Substitutions in a nanobody against a DUF4160 protein

The target is a bacterial DUF4160 domain-containing protein: MTVHQPVHPEWSLEAENELFEMANLYPRDTGLPMTVWVSPRGNARHDVRVKVCRPHGDRMIVEDTAVVGVRPEPRVIEGPLATADFHRVAAWIRLNEAALVGYWDGDLSTGQFVRALQTV

Starting nanobody, numbered sequentially rather than by an antibody scheme: QVQLVESGGGLVQAGGSLRLSCAASGSTDGIFQRGWYRQAPGKQRELVAAIDWKDRTKYADSVKGRFTISRDNAKNTVYLQMNSLKPGDTAVYYCNLVKNEDFRPVSYWGQGTQVTVSS

In silico complex, binder last:
Amino acid sequence: MTVHQPVHPEWSLEAENELFEMANLYPRDTGLPMTVWVSPRGNARHDVRVKVCRPHGDRMIVEDTAVVGVRPEPRVIEGPLATADFHRVAAWIRLNEAALVGYWDGDLSTGQFVRALQTV
Amino acid sequence: QVQLVESGGGLVQAGGSLRLSCAASGSTDGIFQRGWYRQAPGKQRELVAAIDWKDRTKYADSVKGRFTISRDNAKNTVYLQMNSLKPGDTAVYYCNLVKNEDFRPVSYWGQGTQVTVSS
């Protein structure tokens, strides 16, 4: 399980930016064939979504991604995403909807979110 | 991109008050946190106050009870109300904004505003 730490310039101390984190989830964390990213809402005007690395493996290729919505049902928001991969991601999303929403809403810390995840 | 502009710094007598403002412009979606840092000559930059998207706050111990961070989302502006100022509060104050850019946290910084507290 990998937690993406905030970006810190040269002045950064460990206590800075303790108020938020983001999560990078690798295949070993999810049972999916690719890396996915999730974040809290912040001041976003859209609903919770998952960013998906199209290439399989532990890769973090930010230029080659899709975005999948969580509710009311999983759907591709920004694609394309191969049909088989969408079905895998959608299954993982349905299994973990409560945790994803809780993290988005700020009700779960990153650690609590990670411990709540179930693999597919 | 985001640009941050601080204002409100200056010279003030010990015991006095100042209110710093930091206006954000540009792409302001995905903001997680706003904050104020300060740096005195010869010292490392330190956190003064931060406020996150759920209005949770954090303060340096040295300013608790004297400084208050707040924000006005309609104006994309954060404020630092500084009361009971001491000479030790003299520093350049920088505002900070952390946002999600492509599912990565990215920090933006203002140019800094000088606060000088005379005894």
């Amino acid at each position: 399980m990998t937690v993406h730490q905030p970006v810190h310039p040269e002045w950064s101390l460990e206590a800075e930016n303790e108020l938020f984190e983001m999560a990078n989830l690798y295949p070993r964390d999810t049972g999916l064939p690719m890396t996915v990213w999730v974040s809290p809402r912040g001041n976003a005007r859209h609903d919770v979504r998952v960013k998906v690395c199209r290439p399989h493996g532990d890769r973090m290729i930010v230029e080659d991604t899709a975005v999948v919505g969580v509710r009311p049902e999983p759907r591709v928001i920004e694609g394309p995403l191969a049909t088989a991969d969408f079905h895998r991601v959608a299954a993982w999303i349905r299994l973990n909807e409560a945790a994803l929403v809780g993290y988005w809403d700020g009700d779960l810390s990153t650690g609590q979110f990670v411990r709540a995840l179930q693999t597919v | 991109q985001v640009q941050l502009v601080e204002s409100g710094g200056g010279l003030v007598q010990a015991g006095g008050s100042l209110r710093l403002s930091c206006a954000a412009s540009g792409s302001t979606d995905g903001i997680f946190q706003r904050g104020w840092y300060r740096q005195a000559p010869g010292k490392q930059r330190e956190l003064v106050a931060a406020i996150d998207w759920k209005d949770r706050t954090k303060y340096a111990d040295s300013v608790k009870g004297r400084f208050t961070i707040s924000r006005d989302n309609a104006k994309n502006t954060v404020y630092l109300q500084m009361n009971s100022l001491k000479p030790g509060d003299t520093a350049v104050y920088y505002c900070n904004l952390v946002k999600n850019e492509d599912f990565r946290p990215v920090s933006y910084w203002g140019q800094g505003t000088q606060v000088t507290v005379s005894s």

All structures and binding outcomes here are computed predictions, and none has been measured.

Step 1. Q: In the nanobody's CDR1, Asp29 grazes target residues Asn43 to His46, while Ile31 rests against Asn43 and hydrogen-bonds to it through the backbone. What follows from changing aspartate 29 to tyrosine and isoleucine 31 to lysine?
A: The variant is predicted to bind worse than the starting design, which remains the incumbent, or best so far. No reliable pose emerges. Either longer side chain might disturb the fit along this target loop.

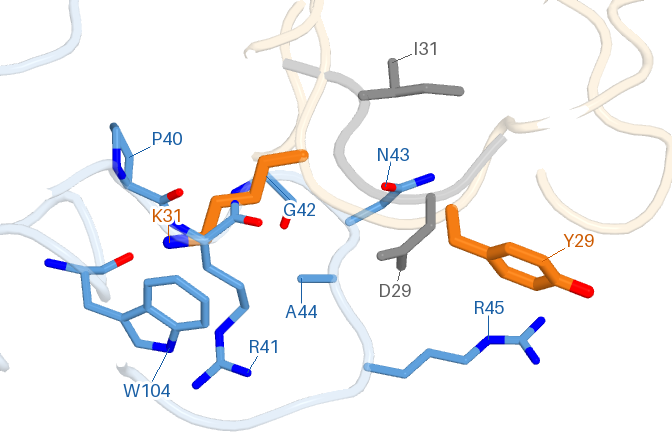
Aspartate 29 to tyrosine and isoleucine 31 to lysine, overlaid on the earlier pose near target Asn43 to Arg45, with old side chains gray, new ones orange and target residues blue. The close-ups each come from a single predicted structure, whose polar contacts are dashed; the text follows the consensus of the predictions, so the two can differ.

Step 2. Q: Ile31 lies against target Asn43, and CDR3's Phe103 against target Trp37, Val38 and Lys51. How do isoleucine 31 to asparagine and phenylalanine 103 to valine fare?
A: The modelled interface deteriorates, leaving the pose uncertain and the incumbent in place. Both substitutions remove nonpolar surface, which may weaken packing.

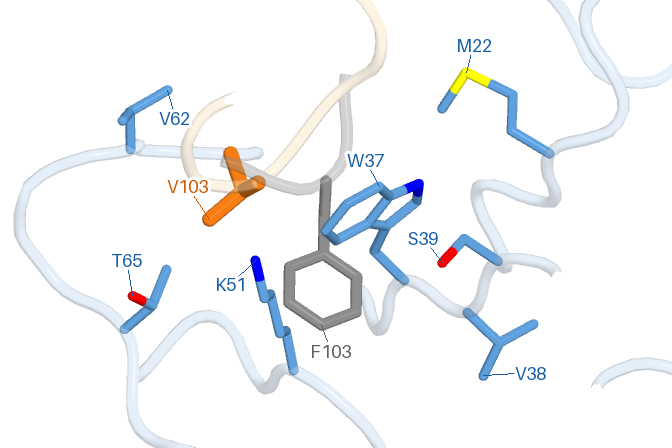
Phenylalanine 103 to valine, with target Trp37, Val38 and Lys51.

Step 3. Q: In CDR3, Pro105 contacts target His4, Pro6, Phe20 and Met22, and Ser107 brushes target Val7. What about proline 105 to glycine with serine 107 to tryptophan?
A: Predicted affinity decreases, and the pair is dropped. The nanobody cannot be placed reliably, perhaps because glycine loosens the loop or tryptophan crowds it.

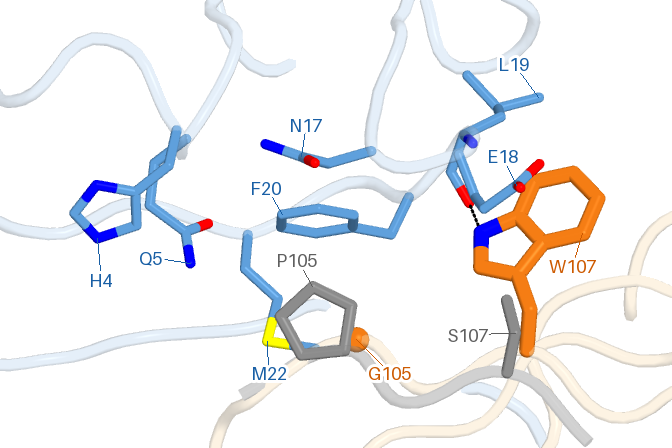
Proline 105 to glycine and serine 107 to tryptophan, with target His4, Phe20 and Met22.

Step 4. Q: CDR2's Lys54 hydrogen-bonds to the target's Asp105 backbone, touches Gly106 and forms a salt bridge with Asp107. Nearby Arg56 skims target Leu19 and Gly106. What happens with lysine 54 to serine and arginine 56 to histidine?
A: The pair is predicted to diminish binding and is discarded. Without a dependable pose, one can only suspect the loss of positive charge beside two target aspartates.

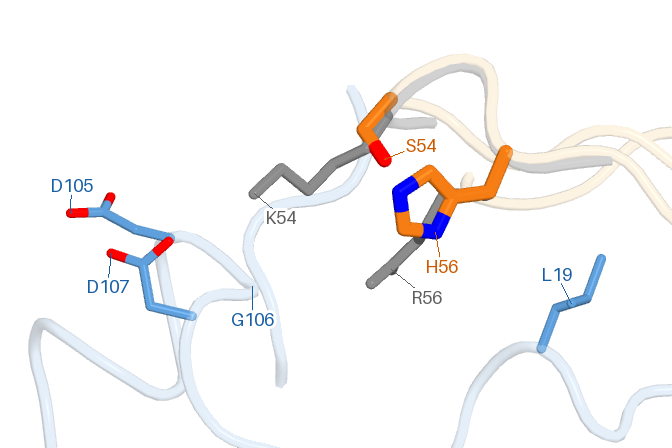
Lysine 54 to serine and arginine 56 to histidine, overlaid on the earlier pose near target Leu19 and Asp105 to Asp107.

Step 5. Q: CDR1's Phe32 meets target Phe20, Met22, Pro40 and Gly42, while CDR2's Trp53 covers target Pro40 to Gly42, Asp105 and Gly106. What is the effect of phenylalanine 32 to tyrosine and tryptophan 53 to tyrosine?
A: The modelled interface deteriorates, with no convincing pose, so the incumbent stays. A hydroxyl may suit the greasy patch at 32 poorly, or the smaller ring at 53 may cover too little.

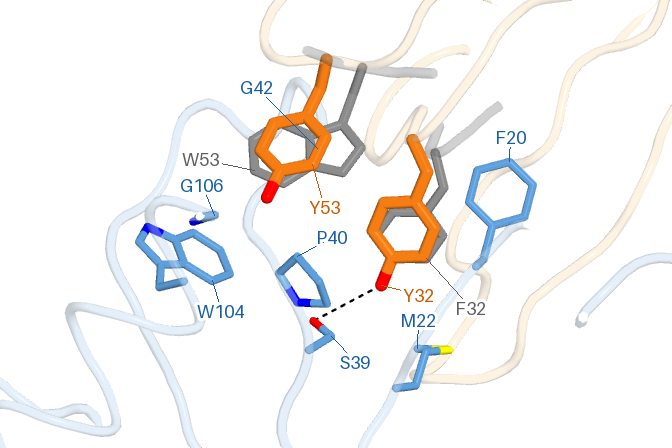
Phenylalanine 32 and tryptophan 53 each to tyrosine, with target Phe20, Met22, Pro40 and Gly106.

Step 6. Q: CDR2's Asp52 touches target Leu19, and Phe103 sits against the target's strands. How do aspartate 52 to serine and phenylalanine 103 to tyrosine compare?
A: This variant is predicted to bind worse and is set aside. Its placement is unclear. Serine may be too short, or tyrosine's hydroxyl may lack room.

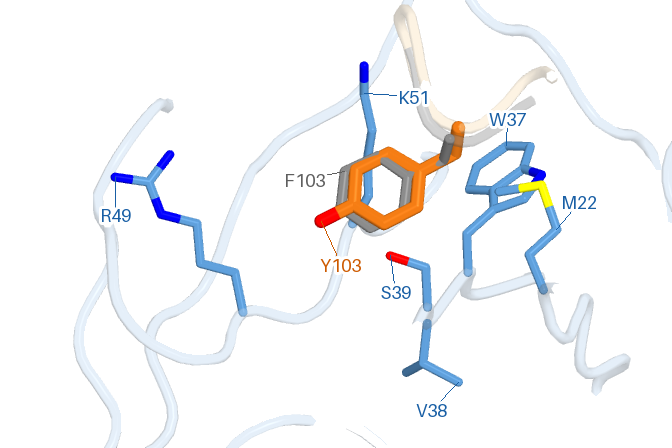
Phenylalanine 103 to tyrosine, with target Trp37, Val38, Arg49 and Lys51.

Step 7. Q: CDR1's Thr28 makes a backbone hydrogen bond to target Asn43, and Asp52 rests against target Leu19. What comes of threonine 28 to valine and aspartate 52 to asparagine?
A: Predicted affinity increases greatly, making this the incumbent. Val28 keeps the backbone bond, and Asn52 adds a hydrogen bond to Leu19's backbone. The nanobody's Gln33 now bonds to the backbones of target Asn17 and Leu19, and its Leu47 reaches Asn17, although its Asn100 loses packing with target Met22. Asparagine can donate a hydrogen bond where aspartate cannot, a plausible explanation, though neither substitution is tested alone.

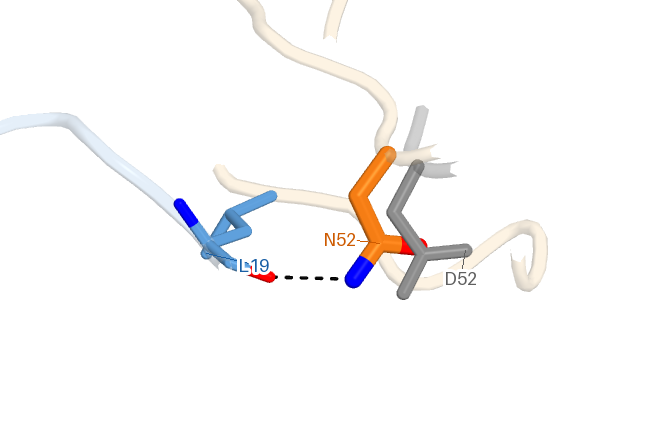
Aspartate 52 to asparagine, with target Leu19.

Step 8. Q: In CDR3, Val98 contacts target Phe20, and Ser107 now grazes target Glu14. What do valine 98 to leucine and serine 107 to alanine do?
A: The modelled interface deteriorates sharply, and both are dropped. No trustworthy pose remains. Leucine may crowd Phe20, or serine's hydroxyl may be missed.

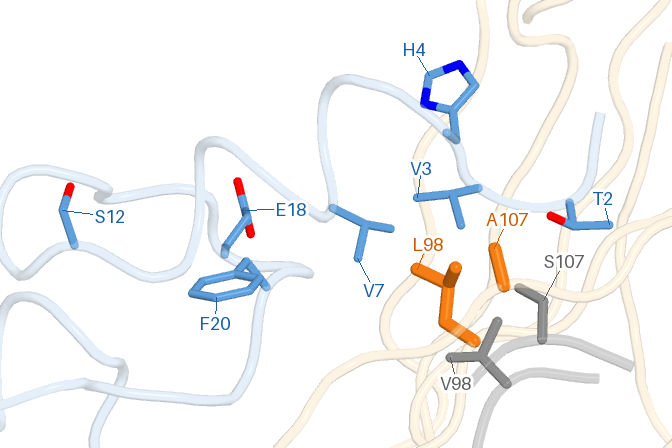
Valine 98 to leucine and serine 107 to alanine, with target Val7, Glu18 and Phe20.

Step 9. Q: Asp29 now touches target Ala44 and hydrogen-bonds to the target's Arg45 backbone, while CDR3's Asn100 bonds to target Ser39. How do aspartate 29 to serine and asparagine 100 to aspartate fare?
A: The variant is predicted to bind much worse, so the incumbent holds. The pose is unresolved. Serine may fall short of the backbone that Asp29 reaches, but the two effects cannot be separated here.

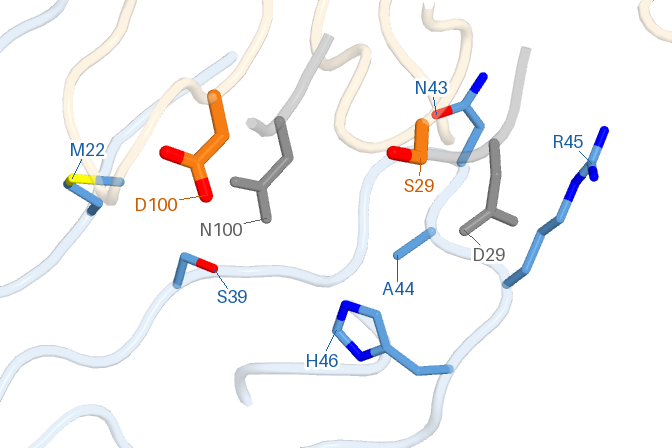
Aspartate 29 to serine and asparagine 100 to aspartate, with target Ser39, Ala44 and Arg45.

Step 10. Q: CDR2's Thr57 lies at the edge of target Leu19, and Asn100 bonds to target Ser39. What about threonine 57 to serine with asparagine 100 to aspartate?
A: The modelled interface improves, and both are carried forward. Ser57 stays marginal, while Asp100 loses the Ser39 bond and only brushes target Met22. Elsewhere, the nanobody's framework residues Tyr37 and Arg45 meet target Leu13, and Phe103 reaches target Val67. The substituted residues' own contacts do not explain the gain. Since Asp100 is tolerated here, Ser29 becomes the likelier culprit in step 9.

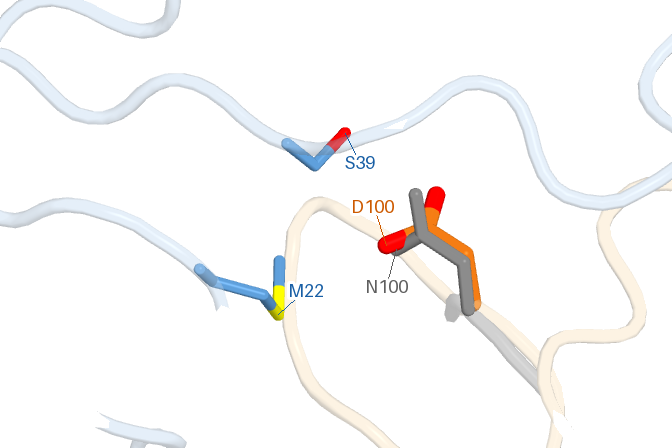
Asparagine 100 to aspartate, with target Met22 and Ser39.

Step 11. Q: CDR1's Arg34 has no lasting target contact, and CDR3's Arg104 skims target Met22 and Val62. What follows from arginine 34 to methionine and arginine 104 to leucine?
A: Predicted affinity is essentially unchanged, and the incumbent is retained. Met34 makes no stable contact, Leu104 just grazes Met22, and the nanobody's Gln33 loses packing with target Leu19. Neither substituted position seems to contribute much in this setting.

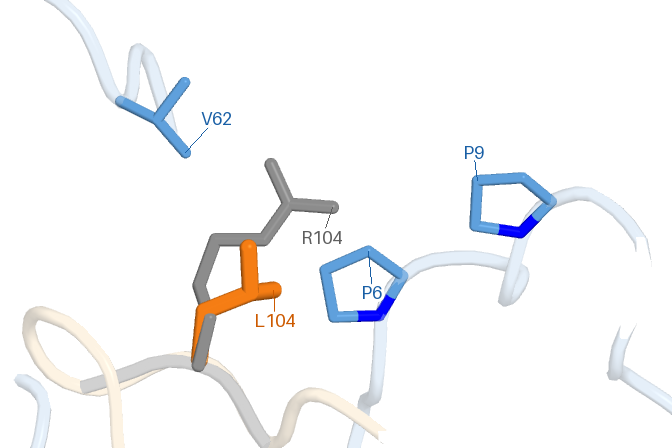
Arginine 104 to leucine, with target Pro6, Pro9 and Val62.

Step 12. Q: Phe103 now spans target Trp37, Val38, Arg49 to Lys51 and Val67, while Arg104 remains peripheral. What happens with phenylalanine 103 to leucine and arginine 104 to methionine?
A: The pair is predicted to diminish binding severely and is discarded. No firm pose is found. As position 104 has just tolerated leucine, losing the broad ring at 103 is the likelier cause.

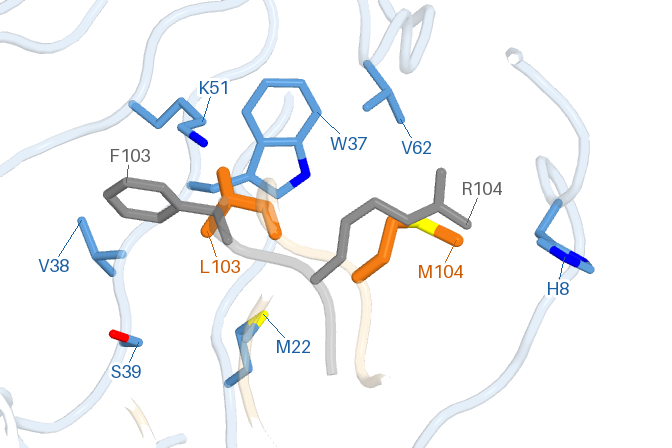
Phenylalanine 103 to leucine and arginine 104 to methionine, with target Trp37, Val38 and Lys51.

Step 13. Q: Phe32 contacts target Phe20, Met22, Pro40 and Gly42, and Arg104 brushes target Met22 and Val62. How do phenylalanine 32 to leucine and arginine 104 to leucine compare?
A: This design is predicted to bind better and becomes the incumbent. Leu32 retains Phe20 and Pro40, and Leu104 settles against target Val7. The nanobody's Asp100 now contacts target Met22 and bonds to Ser39, and its Lys54 regains the salt bridge with target Asp107. The smaller Leu32 may let its neighbours seat better. Step 11 hints that Leu104 is insufficient by itself, although Met34 complicates that comparison.

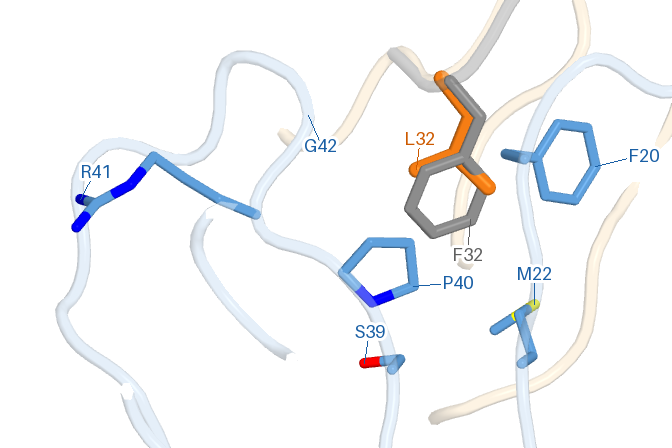
Phenylalanine 32 to leucine, with target Phe20, Met22 and Pro40.

Step 14. Q: CDR1's Gln33 bonds to the backbones of target Asn17 and Leu19 and rests against Leu19 and Phe20. Pro105 meets target His8, Phe20 and Met22. What comes of glutamine 33 to tyrosine and proline 105 to glutamine?
A: Predicted affinity decreases steeply, so neither is kept. The pose shifts, with Tyr33 touching only Leu19 and Gln105 keeping Phe20 and Met22. Leu32 leaves target Phe20, and the framework leaves target Leu13. Losing Gln33's hydrogen bonds or proline's rigidity could be responsible.

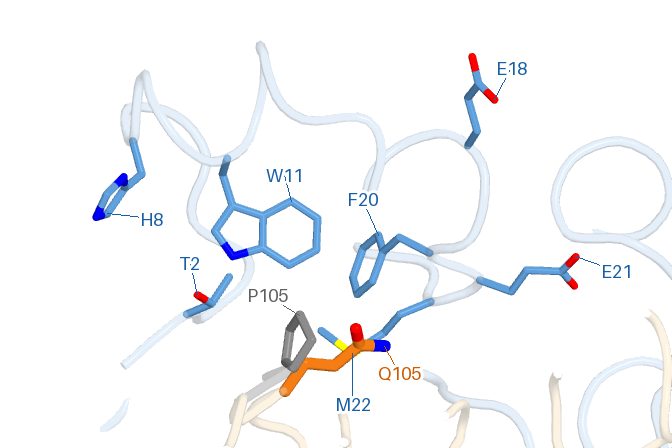
Proline 105 to glutamine, with target His8, Phe20 and Met22.

Step 15. Q: Asp29 engages target Ala44 and the target's Arg45 backbone, while Asn52 bonds to target Leu19. What is the effect of aspartate 29 to glutamine and asparagine 52 to tryptophan?
A: The modelled interface deteriorates badly, and the incumbent stands. The nanobody's position is indeterminate. Both larger side chains may misfit sites where short polar groups reach the target's backbone.

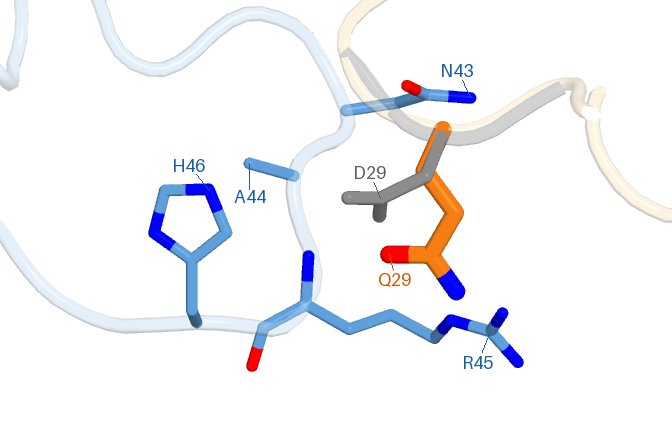
Aspartate 29 to glutamine, overlaid on the earlier pose near target Asn43 to His46.

Step 16. Q: CDR2's Ala50 grazes target Leu19, and Pro105 lies against target His8, Phe20 and Met22. What do alanine 50 to histidine and proline 105 to glycine do?
A: The variant is predicted to bind far worse and is dropped. The nanobody shifts, leaving His50 without a lasting contact and Gly105 only skimming Phe20 and Met22. Framework Arg45 gains target Trp11, but Gln33 loses both backbone bonds and its contact with target Phe20. Proline's shape probably matters, as in steps 3 and 14, though histidine's bulk may contribute.

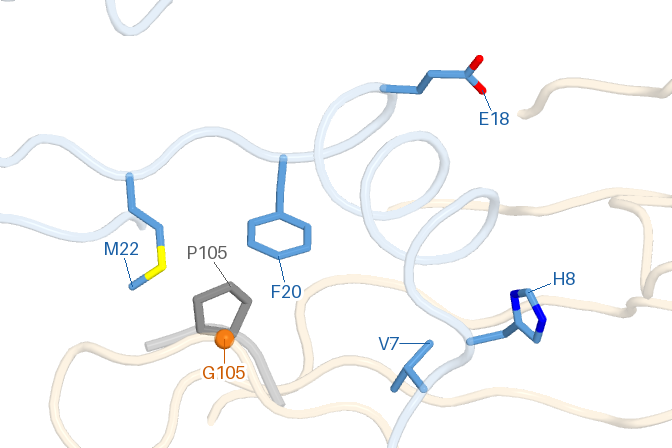
Proline 105 to glycine, with target His8, Phe20 and Met22.

Step 17. Q: Trp53 covers target Pro40 to Gly42, Asp105 and Gly106, and Phe103 spans target Trp37 to Ser39 and Arg49 to Lys51. How do tryptophan 53 to leucine and phenylalanine 103 to arginine fare?
A: The pair is predicted to diminish binding greatly and is not kept. No credible pose appears. Two broad rings are lost, and arginine may be repelled by target Arg49 and Lys51.

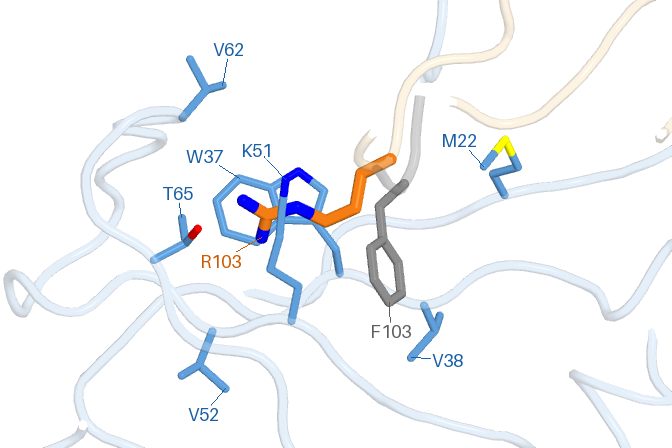
Phenylalanine 103 to arginine, overlaid on the earlier pose near target Trp37, Val38 and Lys51.

The best design overall comes from step 13 and carries Val28, Leu32, Asn52, Ser57, Asp100 and Leu104. Its modelled interface is confident, and it is predicted to bind far better than the start.

Final sequence: QVQLVESGGGLVQAGGSLRLSCAASGSVDGILQRGWYRQAPGKQRELVAAINWKDRSKYADSVKGRFTISRDNAKNTVYLQMNSLKPGDTAVYYCNLVKDEDFLPVSYWGQGTQVTVSS

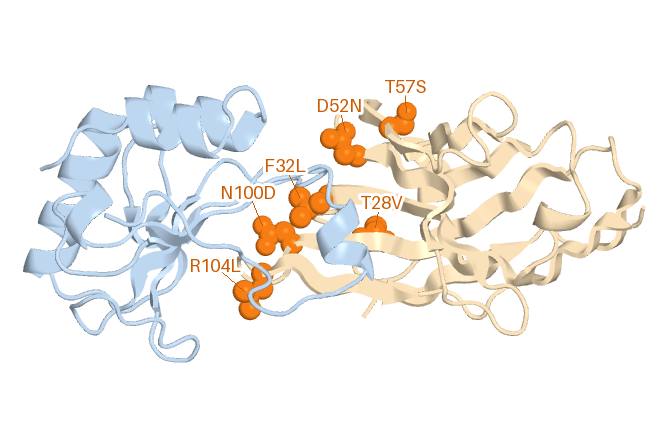
The whole final complex, with the target pale blue, the nanobody pale orange and side chains that differ from the start as orange spheres.

What does this target want from a binder? The predictions favor a nonpolar centre, with the nanobody's Leu32, Val98 and Pro105 around target Phe20. They also favor two broad aromatics, Trp53 over target Pro40 to Gly42 and Phe103 against the strands bearing target Trp37 and Lys51.

Around these, the models favor polar groups that reach the target's backbone: Asp29 to Arg45, Gln33 to Asn17 and Leu19, and Asn52 to Leu19. CDR1's own backbone holds target Asn43. Complementary charges complete the interface, with nanobody Lys54 facing target Asp107 and nanobody Asp102 facing target Lys51.

The predictions argue against replacing Asp29, Trp53, Phe103 or Pro105, and against bulky rings at 33 or 52. Because every step pairs two substitutions, these single-position preferences remain inferences.